# Editing a nanobody against RidA

The target was the enamine deaminase RidA from unclassified Acidobacteriota.

Target sequence: MKKTTTLLLLVLVTVAPVAAQKLEKINPPGLSKPASGTYTQIVRAGKLLFIAGQTATNSEGKVVGPGMKEQVDQVFANLLTALKSQGADFSQVVKMTTYVTSISEFRAPDVAAVRARWVGSSPPANTLVQIQQLADPAYKVEIEATAVLP

Starting nanobody, numbered sequentially along the chain: QWQLVESGGGLVQAGGSLRLSCTASGFTFDDYFMGWYRQTAGNEREWVAFISFGGSTFYADSVKGRFTISRDNAKNTVYLQMNSLKPEDTAVYYCAAETPYSFGKSDDKNKYWGQGTPVTVSS

This is the structural model for those sequences.
Amino acid sequence: MKKTTTLLLLVLVTVAPVAAQKLEKINPPGLSKPASGTYTQIVRAGKLLFIAGQTATNSEGKVVGPGMKEQVDQVFANLLTALKSQGADFSQVVKMTTYVTSISEFRAPDVAAVRARWVGSSPPANTLVQIQQLADPAYKVEIEATAVLP
Amino acid sequence: QWQLVESGGGLVQAGGSLRLSCTASGFTFDDYFMGWYRQTAGNEREWVAFISFGGSTFYADSVKGRFTISRDNAKNTVYLQMNSLKPEDTAVYYCAAETPYSFGKSDDKNKYWGQGTPVTVSS
């Protein structure tokens, strides 16, 4: 009589948790910290980068200006700070939304030149609107951006 | 033919100050972002500071609060005010004309470079 010994091979299947898409909420060095705590400067969702509207507030928390030219330059400097903190530059920006208190000031030749030099030869999709007022009456411009990381 | 000429380097004791200047010619200075870099022997150039043509400033963490970059477009000149100097600040300092895509990169071939001004900080 053959005794058949059935060797039961127990395959240990480790079930790794299926990671939900990680959301990284970041206030990078070089941007002012949100005073109210009601928003984050950057949310990263995989390859997508959502940058909160940047205003003409420098790293010390002071409003730059009073002119549109200086404020546009500071807003783009803040956007670059956010992008560089995540290993990106303006070539990865796919959408900007631009809020201004005066389109005529924003389109002045010296202001247009500042914007063109920051954005370079591959500009993102953009929305430009004139509004009554930004969160501080001293702000003339605010720009939010979305980027796709490499 | 373009040119960038640095000046103001020298020997200074720790805790002292120096002001570097860099004067540009042969290109439209107002159209460029300007940067300062430094290099010690056997190492790559290290980015120090950057100023947009509109006057927005960026600094390496090692120099924040001690160094100030500024520009005078009427004189085609960029400055680096260096305060509270440390022996670790000893290097050859280079001025560069660059873009927002190139700053921080020590080997970007699309920059215009000065020839450097040496700074020595004695203990």

All structures and binding outcomes described here were predicted by computation, and none was measured.

## Round 1: S56E

The binder edit S56E, in CDR2, was computed to be unfavorable. S56 had hydrogen-bonded to target D73 through both its side chain and its backbone, whereas the variant could not be placed reliably on the target. Glutamate probably removed a useful hydrogen-bond donor and set one negative charge beside another. The starting design remained the incumbent.

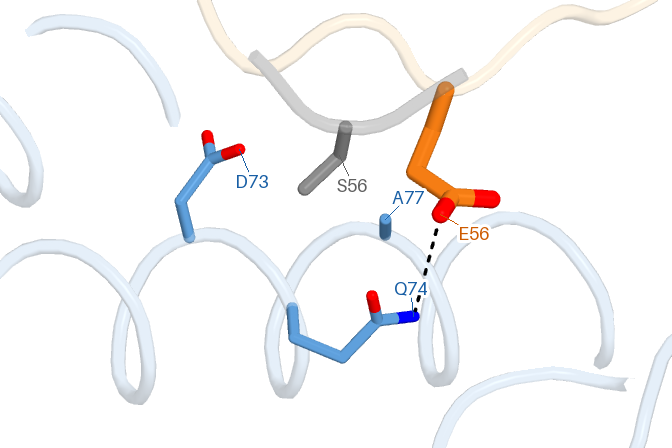
S56E beside target D73, Q74 and A77, with the old side chain in gray, the new one in orange and target residues in blue. Here and below, any dashes link polar atoms that lie close in one sampled model; a bond that most other predictions lack is treated as absent in the text.

## Round 2: F53E

With F53E in CDR2, predicted binding was reduced. The binder's phenyl ring had rested against target V114 and R117, and no dependable binding arrangement emerged without it. Although glutamate can pair with arginine, the result suggested that covering the valine and the arginine's hydrocarbon stem mattered more here.

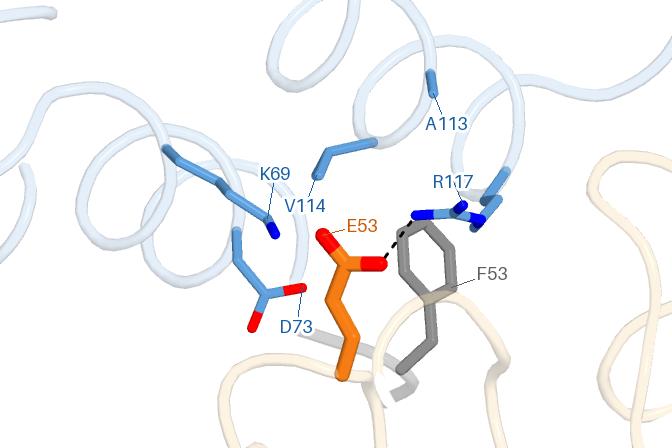
F53E with target D73, V114 and R117.

## Round 3: F53L and G54N

Together, the CDR2 edits F53L and G54N were predicted to be harmful. Binder F53 had lain against target V114 and R117, while G54 only grazed target D73. The variant's placement was uncertain. Leucine may have been a poor substitute for a flat ring, or asparagine may have strained the turn, but the two effects could not be separated.

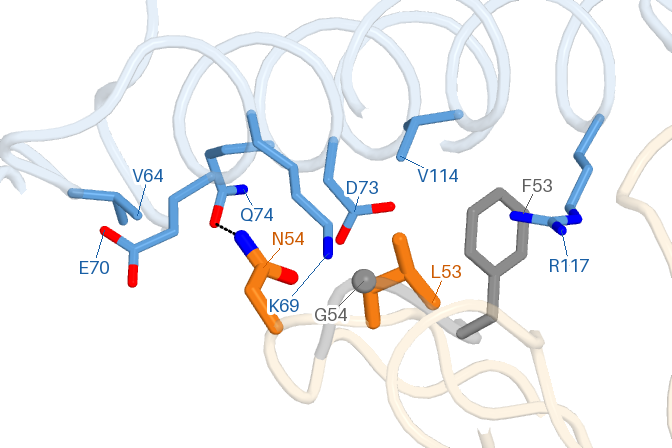
F53L and G54N near target K69, D73, V114 and R117.

## Round 4: F53W

F53W was computed to be unfavorable. The binder kept an aromatic residue at the position that had met target V114 and R117, yet no convincing complex resulted. The larger indole may not have fitted the space occupied by phenylalanine, which would make shape as important as aromatic character.

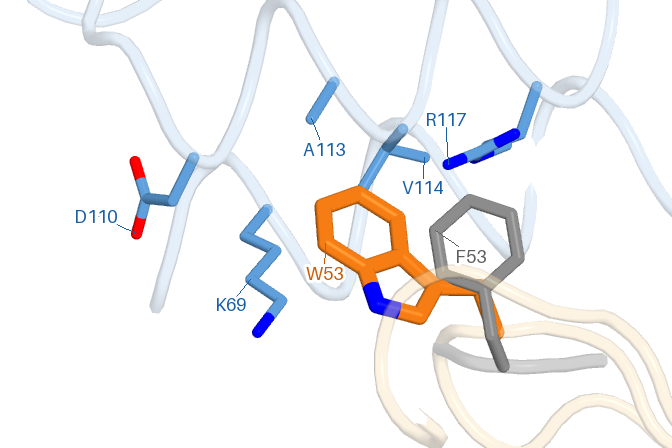
F53W with target A113, V114 and R117.

## Round 5: F58Y

Predicted binding was reduced by F58Y in CDR2. Binder F58 had contacted target A77, and adding a hydroxyl left the binding geometry unresolved. One possible reason was a lack of room for a longer side chain against this target helix.

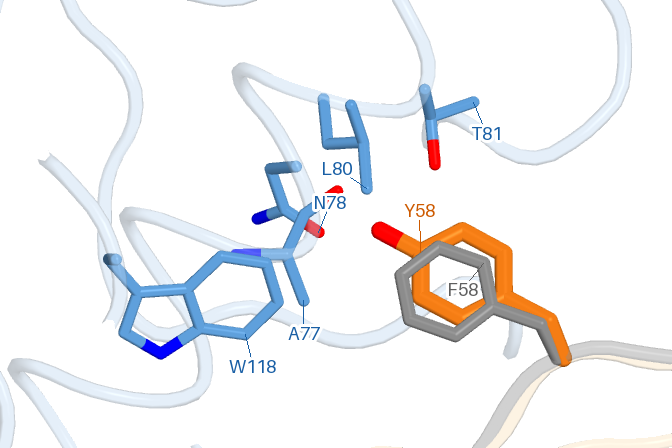
F58Y, superimposed on the earlier design's pose, near target A77, N78 and T81.

## Round 6: G54N, F58W and P100F

The combination of G54N and F58W in CDR2 with P100F in CDR3 was predicted to be harmful. In the incumbent, these positions respectively brushed target D73, lay against A77 and rested on W118. The variant had no trustworthy placement. All three edits added bulk, and one removed proline's backbone constraint, but none could be blamed individually.

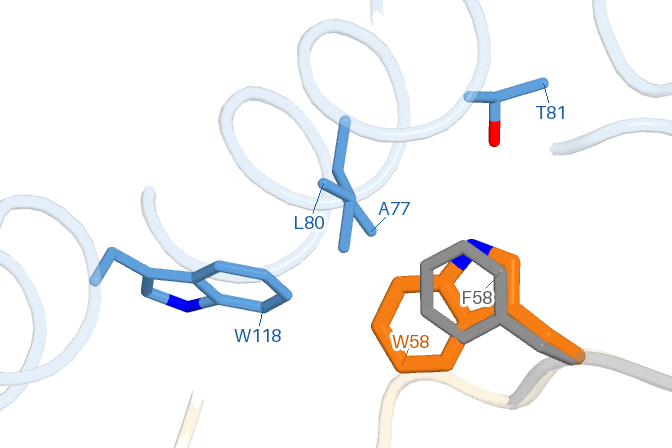
F58W, superimposed on the earlier design's pose, with target A77, L80, T81 and W118.

## Round 7: S56K

S56K was computed to be unfavorable. Lysine offered a charge complementary to target D73, but the serine's hydrogen bonds to that residue gave way to an ill-defined complex. Since side chains of both charges had fared poorly, binder position 56 appeared to depend on a short hydroxyl group in the proper place.

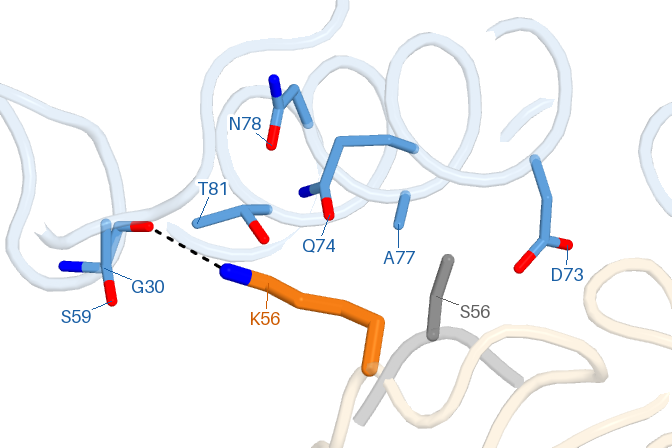
S56K near target D73, Q74 and A77.

## Round 8: S52M

The CDR2 edit S52M reduced predicted binding. Binder S52 had hydrogen-bonded to target D73 while touching W118, and the variant found no reliable position. Methionine could not donate that hydrogen bond and was probably too long for the space.

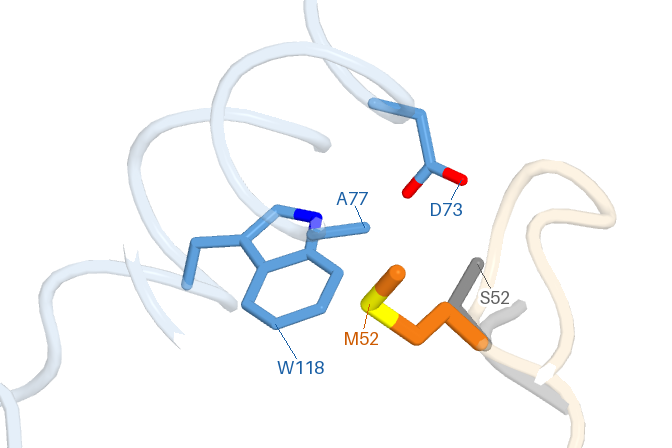
S52M, superimposed on the earlier design's pose, with target D73, A77 and W118.

## Round 9: S52R

S52R was predicted to be harmful, leaving the starting design as the incumbent. Arginine could in principle have paired with target D73 and stacked on W118, the serine's two partners, but the modelled complex was unreliable. As with methionine, excess length was a plausible cause.

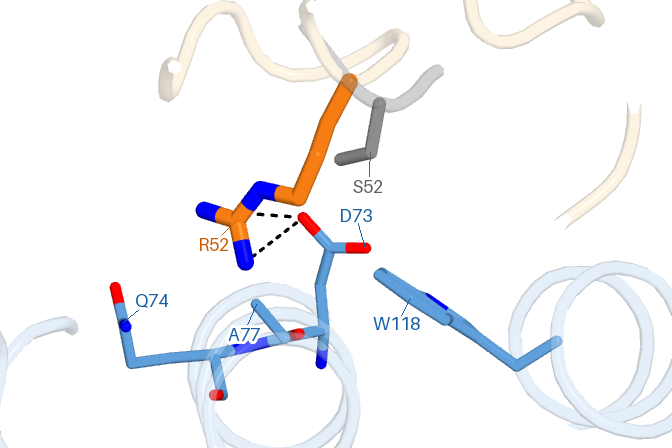
S52R with target D73, Q74, A77 and W118.

## Round 10: F58N

Predicted binding was greatly improved by F58N, and this variant became the incumbent. Where phenylalanine had simply rested on target A77, the binder's new asparagine hydrogen-bonded to target Q74, N78 and T81. It also lay against target S59 and bonded to its backbone.

Elsewhere, binder W47, F50 and S56 gained packing against target G30, T81 and D73, respectively. A compact amide, able both to donate and to accept hydrogen bonds, apparently suited this polar patch better than an aromatic ring and may have let neighboring residues settle closer.

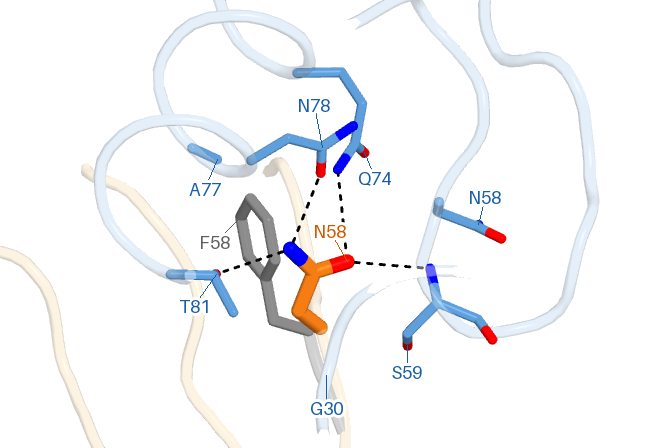
F58N near target S59, Q74, N78 and T81, with the old binder superimposed on the new pose.

## Round 11: D31W

D31W in CDR1 left predicted binding essentially unchanged and was not retained. The binder's salt bridge to target R117 was replaced by tryptophan packing and a bond from the binder backbone to the same arginine. These two ways of engaging R117 appeared to be of similar value.

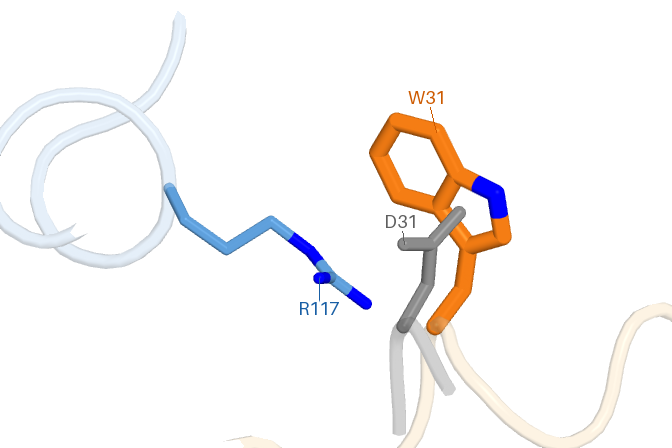
D31W beside target R117.

## Round 12: F103V

The CDR3 edit F103V was computed to be strongly unfavorable. In the incumbent, F103 made only glancing contact with target G87, A88 and D89. Valine instead sat against target L80 and K84, with its backbone bonded to K84.

Binder F33, W47 and F50 lost their respective contacts with target L80, G30 and T81. There were also gains, including a salt bridge from binder K105 to target D89. The pattern suggested that seating the valine shifted the wider interface at a cost the new contacts did not repay.

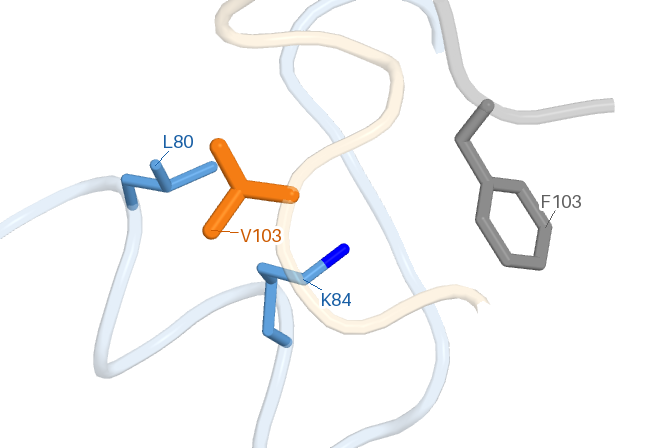
F103V beside target L80 and K84, with the old binder superimposed on the new pose.

## Round 13: S52Q

S52Q sharply reduced predicted binding. The serine had still engaged target D73 and W118, whereas the variant could not be positioned with confidence, even with F58N present. Glutamine can donate hydrogen bonds, so the result pointed to size as a constraint at binder position 52.

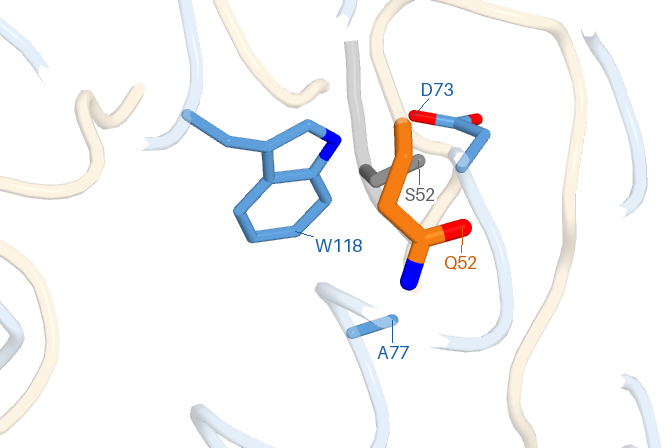
S52Q with target D73, A77 and W118.

## Round 14: D30S, S52T and G54V

D30S in CDR1, combined with S52T and G54V in CDR2, was predicted to be helpful, and all three entered the incumbent. Binder position 30 kept its backbone hydrogen bond to target R117. T52 preserved the serine's bond to target D73 and contact with W118 while adding packing against D73. V54 lay against target D73 and V114, where glycine had scarcely reached D73.

In the binder framework, W47 gained contact with target T81, and D61 bonded to the backbone of target G30. Binder F33 and F50 lost contact with target W118 and T81, respectively, and S56 lost its backbone bond to target D73. Small branched side chains plausibly filled gaps while preserving the hydroxyl at position 52, although no single edit could be credited.

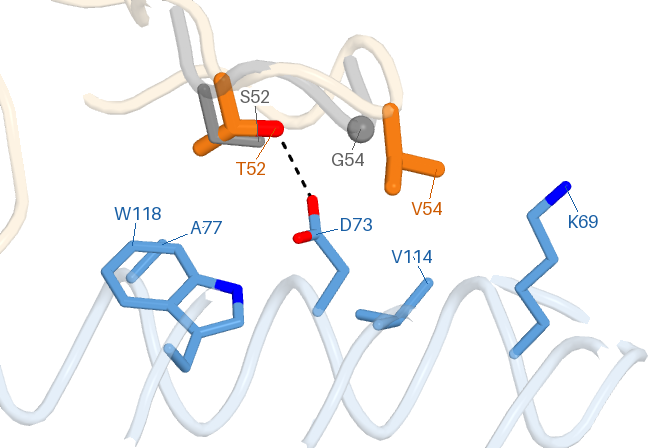
S52T and G54V with target D73, V114 and W118.

## Round 15: Y101R

Y101R in CDR3 was predicted to be very harmful. The tyrosine had nestled against target F90, S91, V119 and G120 and hydrogen-bonded to the V119 backbone. Arginine made only a hydrogen bond to target S121.

The backbone bonds from binder P100 to target F90 and from binder F103 to target D89 also disappeared. Despite new contacts at binder S56 and K105, losing the ring seemed to loosen CDR3 in this sequence context.

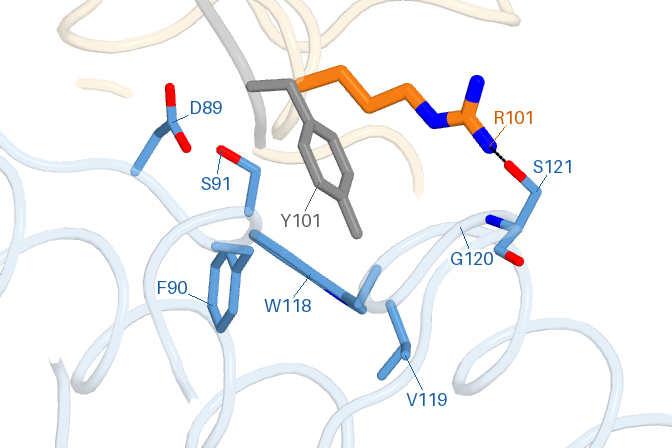
Y101R near target F90, S91, V119 and S121.

## Round 16: Y101R and F103E

When Y101R was paired with F103E, predicted binding was improved, and the pair was carried into the incumbent. Binder R101 now lay against target F90 and V119 and bonded to the backbones of R117 and W118, whose carbonyls near a helix end are natural partners for arginine. Binder F103 had by this stage contacted target L80, K84 and D89, with a backbone bond to D89. E103 instead bonded through its backbone to target S91.

Binder E98 gained a salt bridge with target K84, and S102 gained hydrogen bonds to target D89 and S91, while W47, P100 and G104 each gave up a contact. Comparison with round 15 showed that F103E made the difference when R101 was present, perhaps by letting the loop rearrange. Its effect alongside Y101 was not tested.

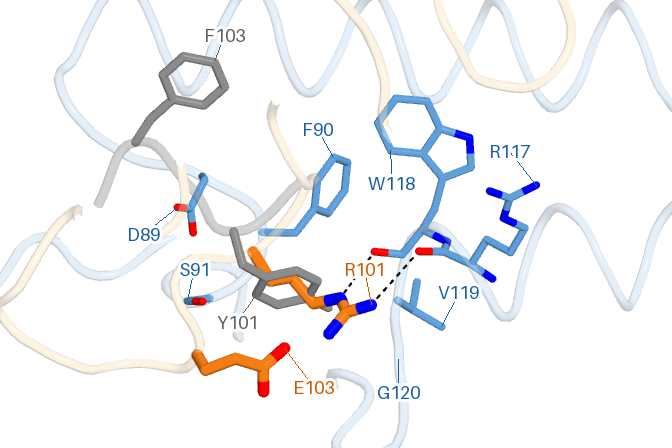
Y101R and F103E with target F90, S91, R117, W118 and V119.

## Round 17: D31W, F50V and P100H

The set of D31W, F50V and P100H, one edit in each CDR, was computed to be strongly unfavorable. Binder W31 again traded the salt bridge with target R117 for packing and a backbone bond. V50 made no lasting contact where F50 had reached target A77. H100 kept the proline's backbone bond to target F90 and contact with W118, added packing against L80 and F90, and bonded to the R117 and W118 backbones.

Binder R101 lost its bonds to those same backbones, and W47 parted from target T81. Histidine may therefore have displaced the arginine while valine left a gap. D31W had been neutral earlier, making the other two edits the likelier causes, but neither was isolated.

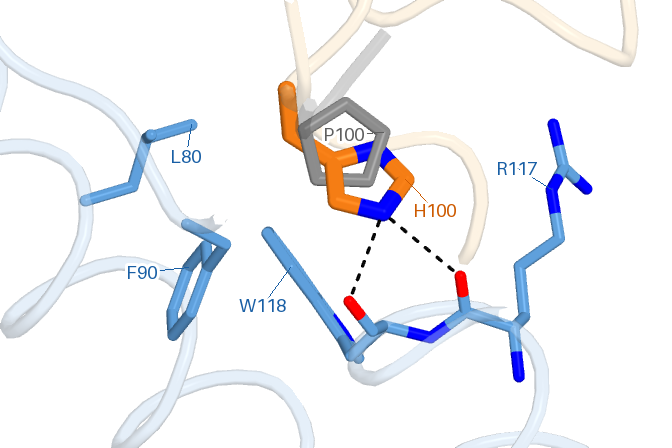
P100H with target L80, F90, R117 and W118.

## Round 18: S30G and Y59M

S30G in CDR1 and Y59M in CDR2 were together predicted to be harmless but of no clear benefit, so the incumbent stood. Both binder positions kept their backbone hydrogen bonds, to target R117 and S59 respectively. The tyrosine's contact with target E60 was lost, as was the bond from binder K64 to the target S59 backbone, while binder S56 gained packing against target D73. Reliance on backbone contacts may explain why the pair was tolerated.

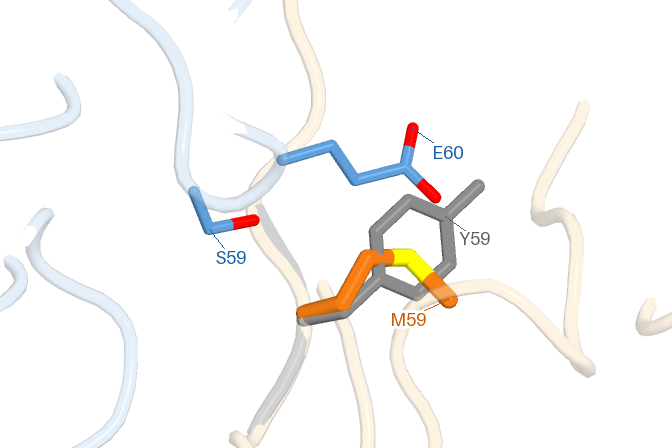
Y59M beside target S59 and E60.

## The resulting design and what the predictions favored

The best design was the incumbent from round 16, carrying D30S, S52T, G54V, F58N, Y101R and F103E. Its predicted binding was greatly improved over the start, and its interface was modelled with confidence.

Final sequence: QWQLVESGGGLVQAGGSLRLSCTASGFTFSDYFMGWYRQTAGNEREWVAFITFVGSTNYADSVKGRFTISRDNAKNTVYLQMNSLKPEDTAVYYCAAETPRSEGKSDDKNKYWGQGTPVTVSS

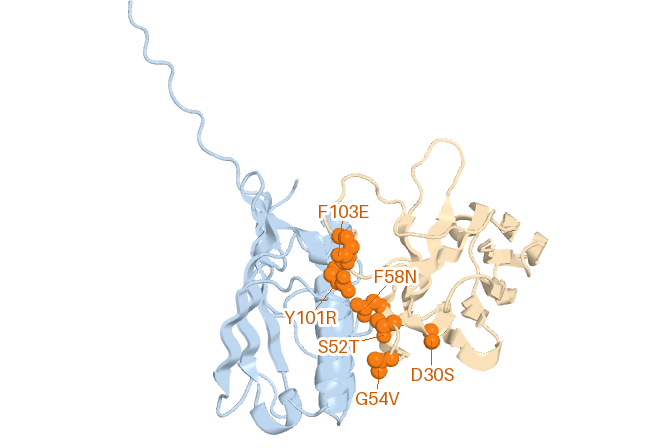
The whole final complex, with the target in pale blue, the binder in pale orange and side chains that differ from the start as orange spheres.

The predictions favored compact polar CDR2 side chains against the target helix running from D73 to T81. The clearest preference was for asparagine at binder position 58, bonding to target Q74, N78, T81 and the S59 backbone. Target D73 was best served by short hydroxyl residues at binder positions 52 and 56, with valine accommodated at 54. Phenylalanine was preferred at binder position 53, beside target R117, while positions 30, 31 and 59 tolerated the changes tried in rounds 11 and 18.

In CDR3, the favored arrangement had binder P100 against target W118, R101 bonded to the end of that helix, S102 engaging target D89 and S91, and E98 paired with target K84. Arginine at binder position 101 was favored only together with glutamate at 103; beside F103, tyrosine was much preferred.

The predictions argued against long side chains at binder positions 52 and 56 regardless of charge, aromatic rings at 58, glutamate or tryptophan at 53, and valine at 103. They also gave reason to judge each new contact by what it displaced, since local gains repeatedly came with losses elsewhere and reduced predicted binding.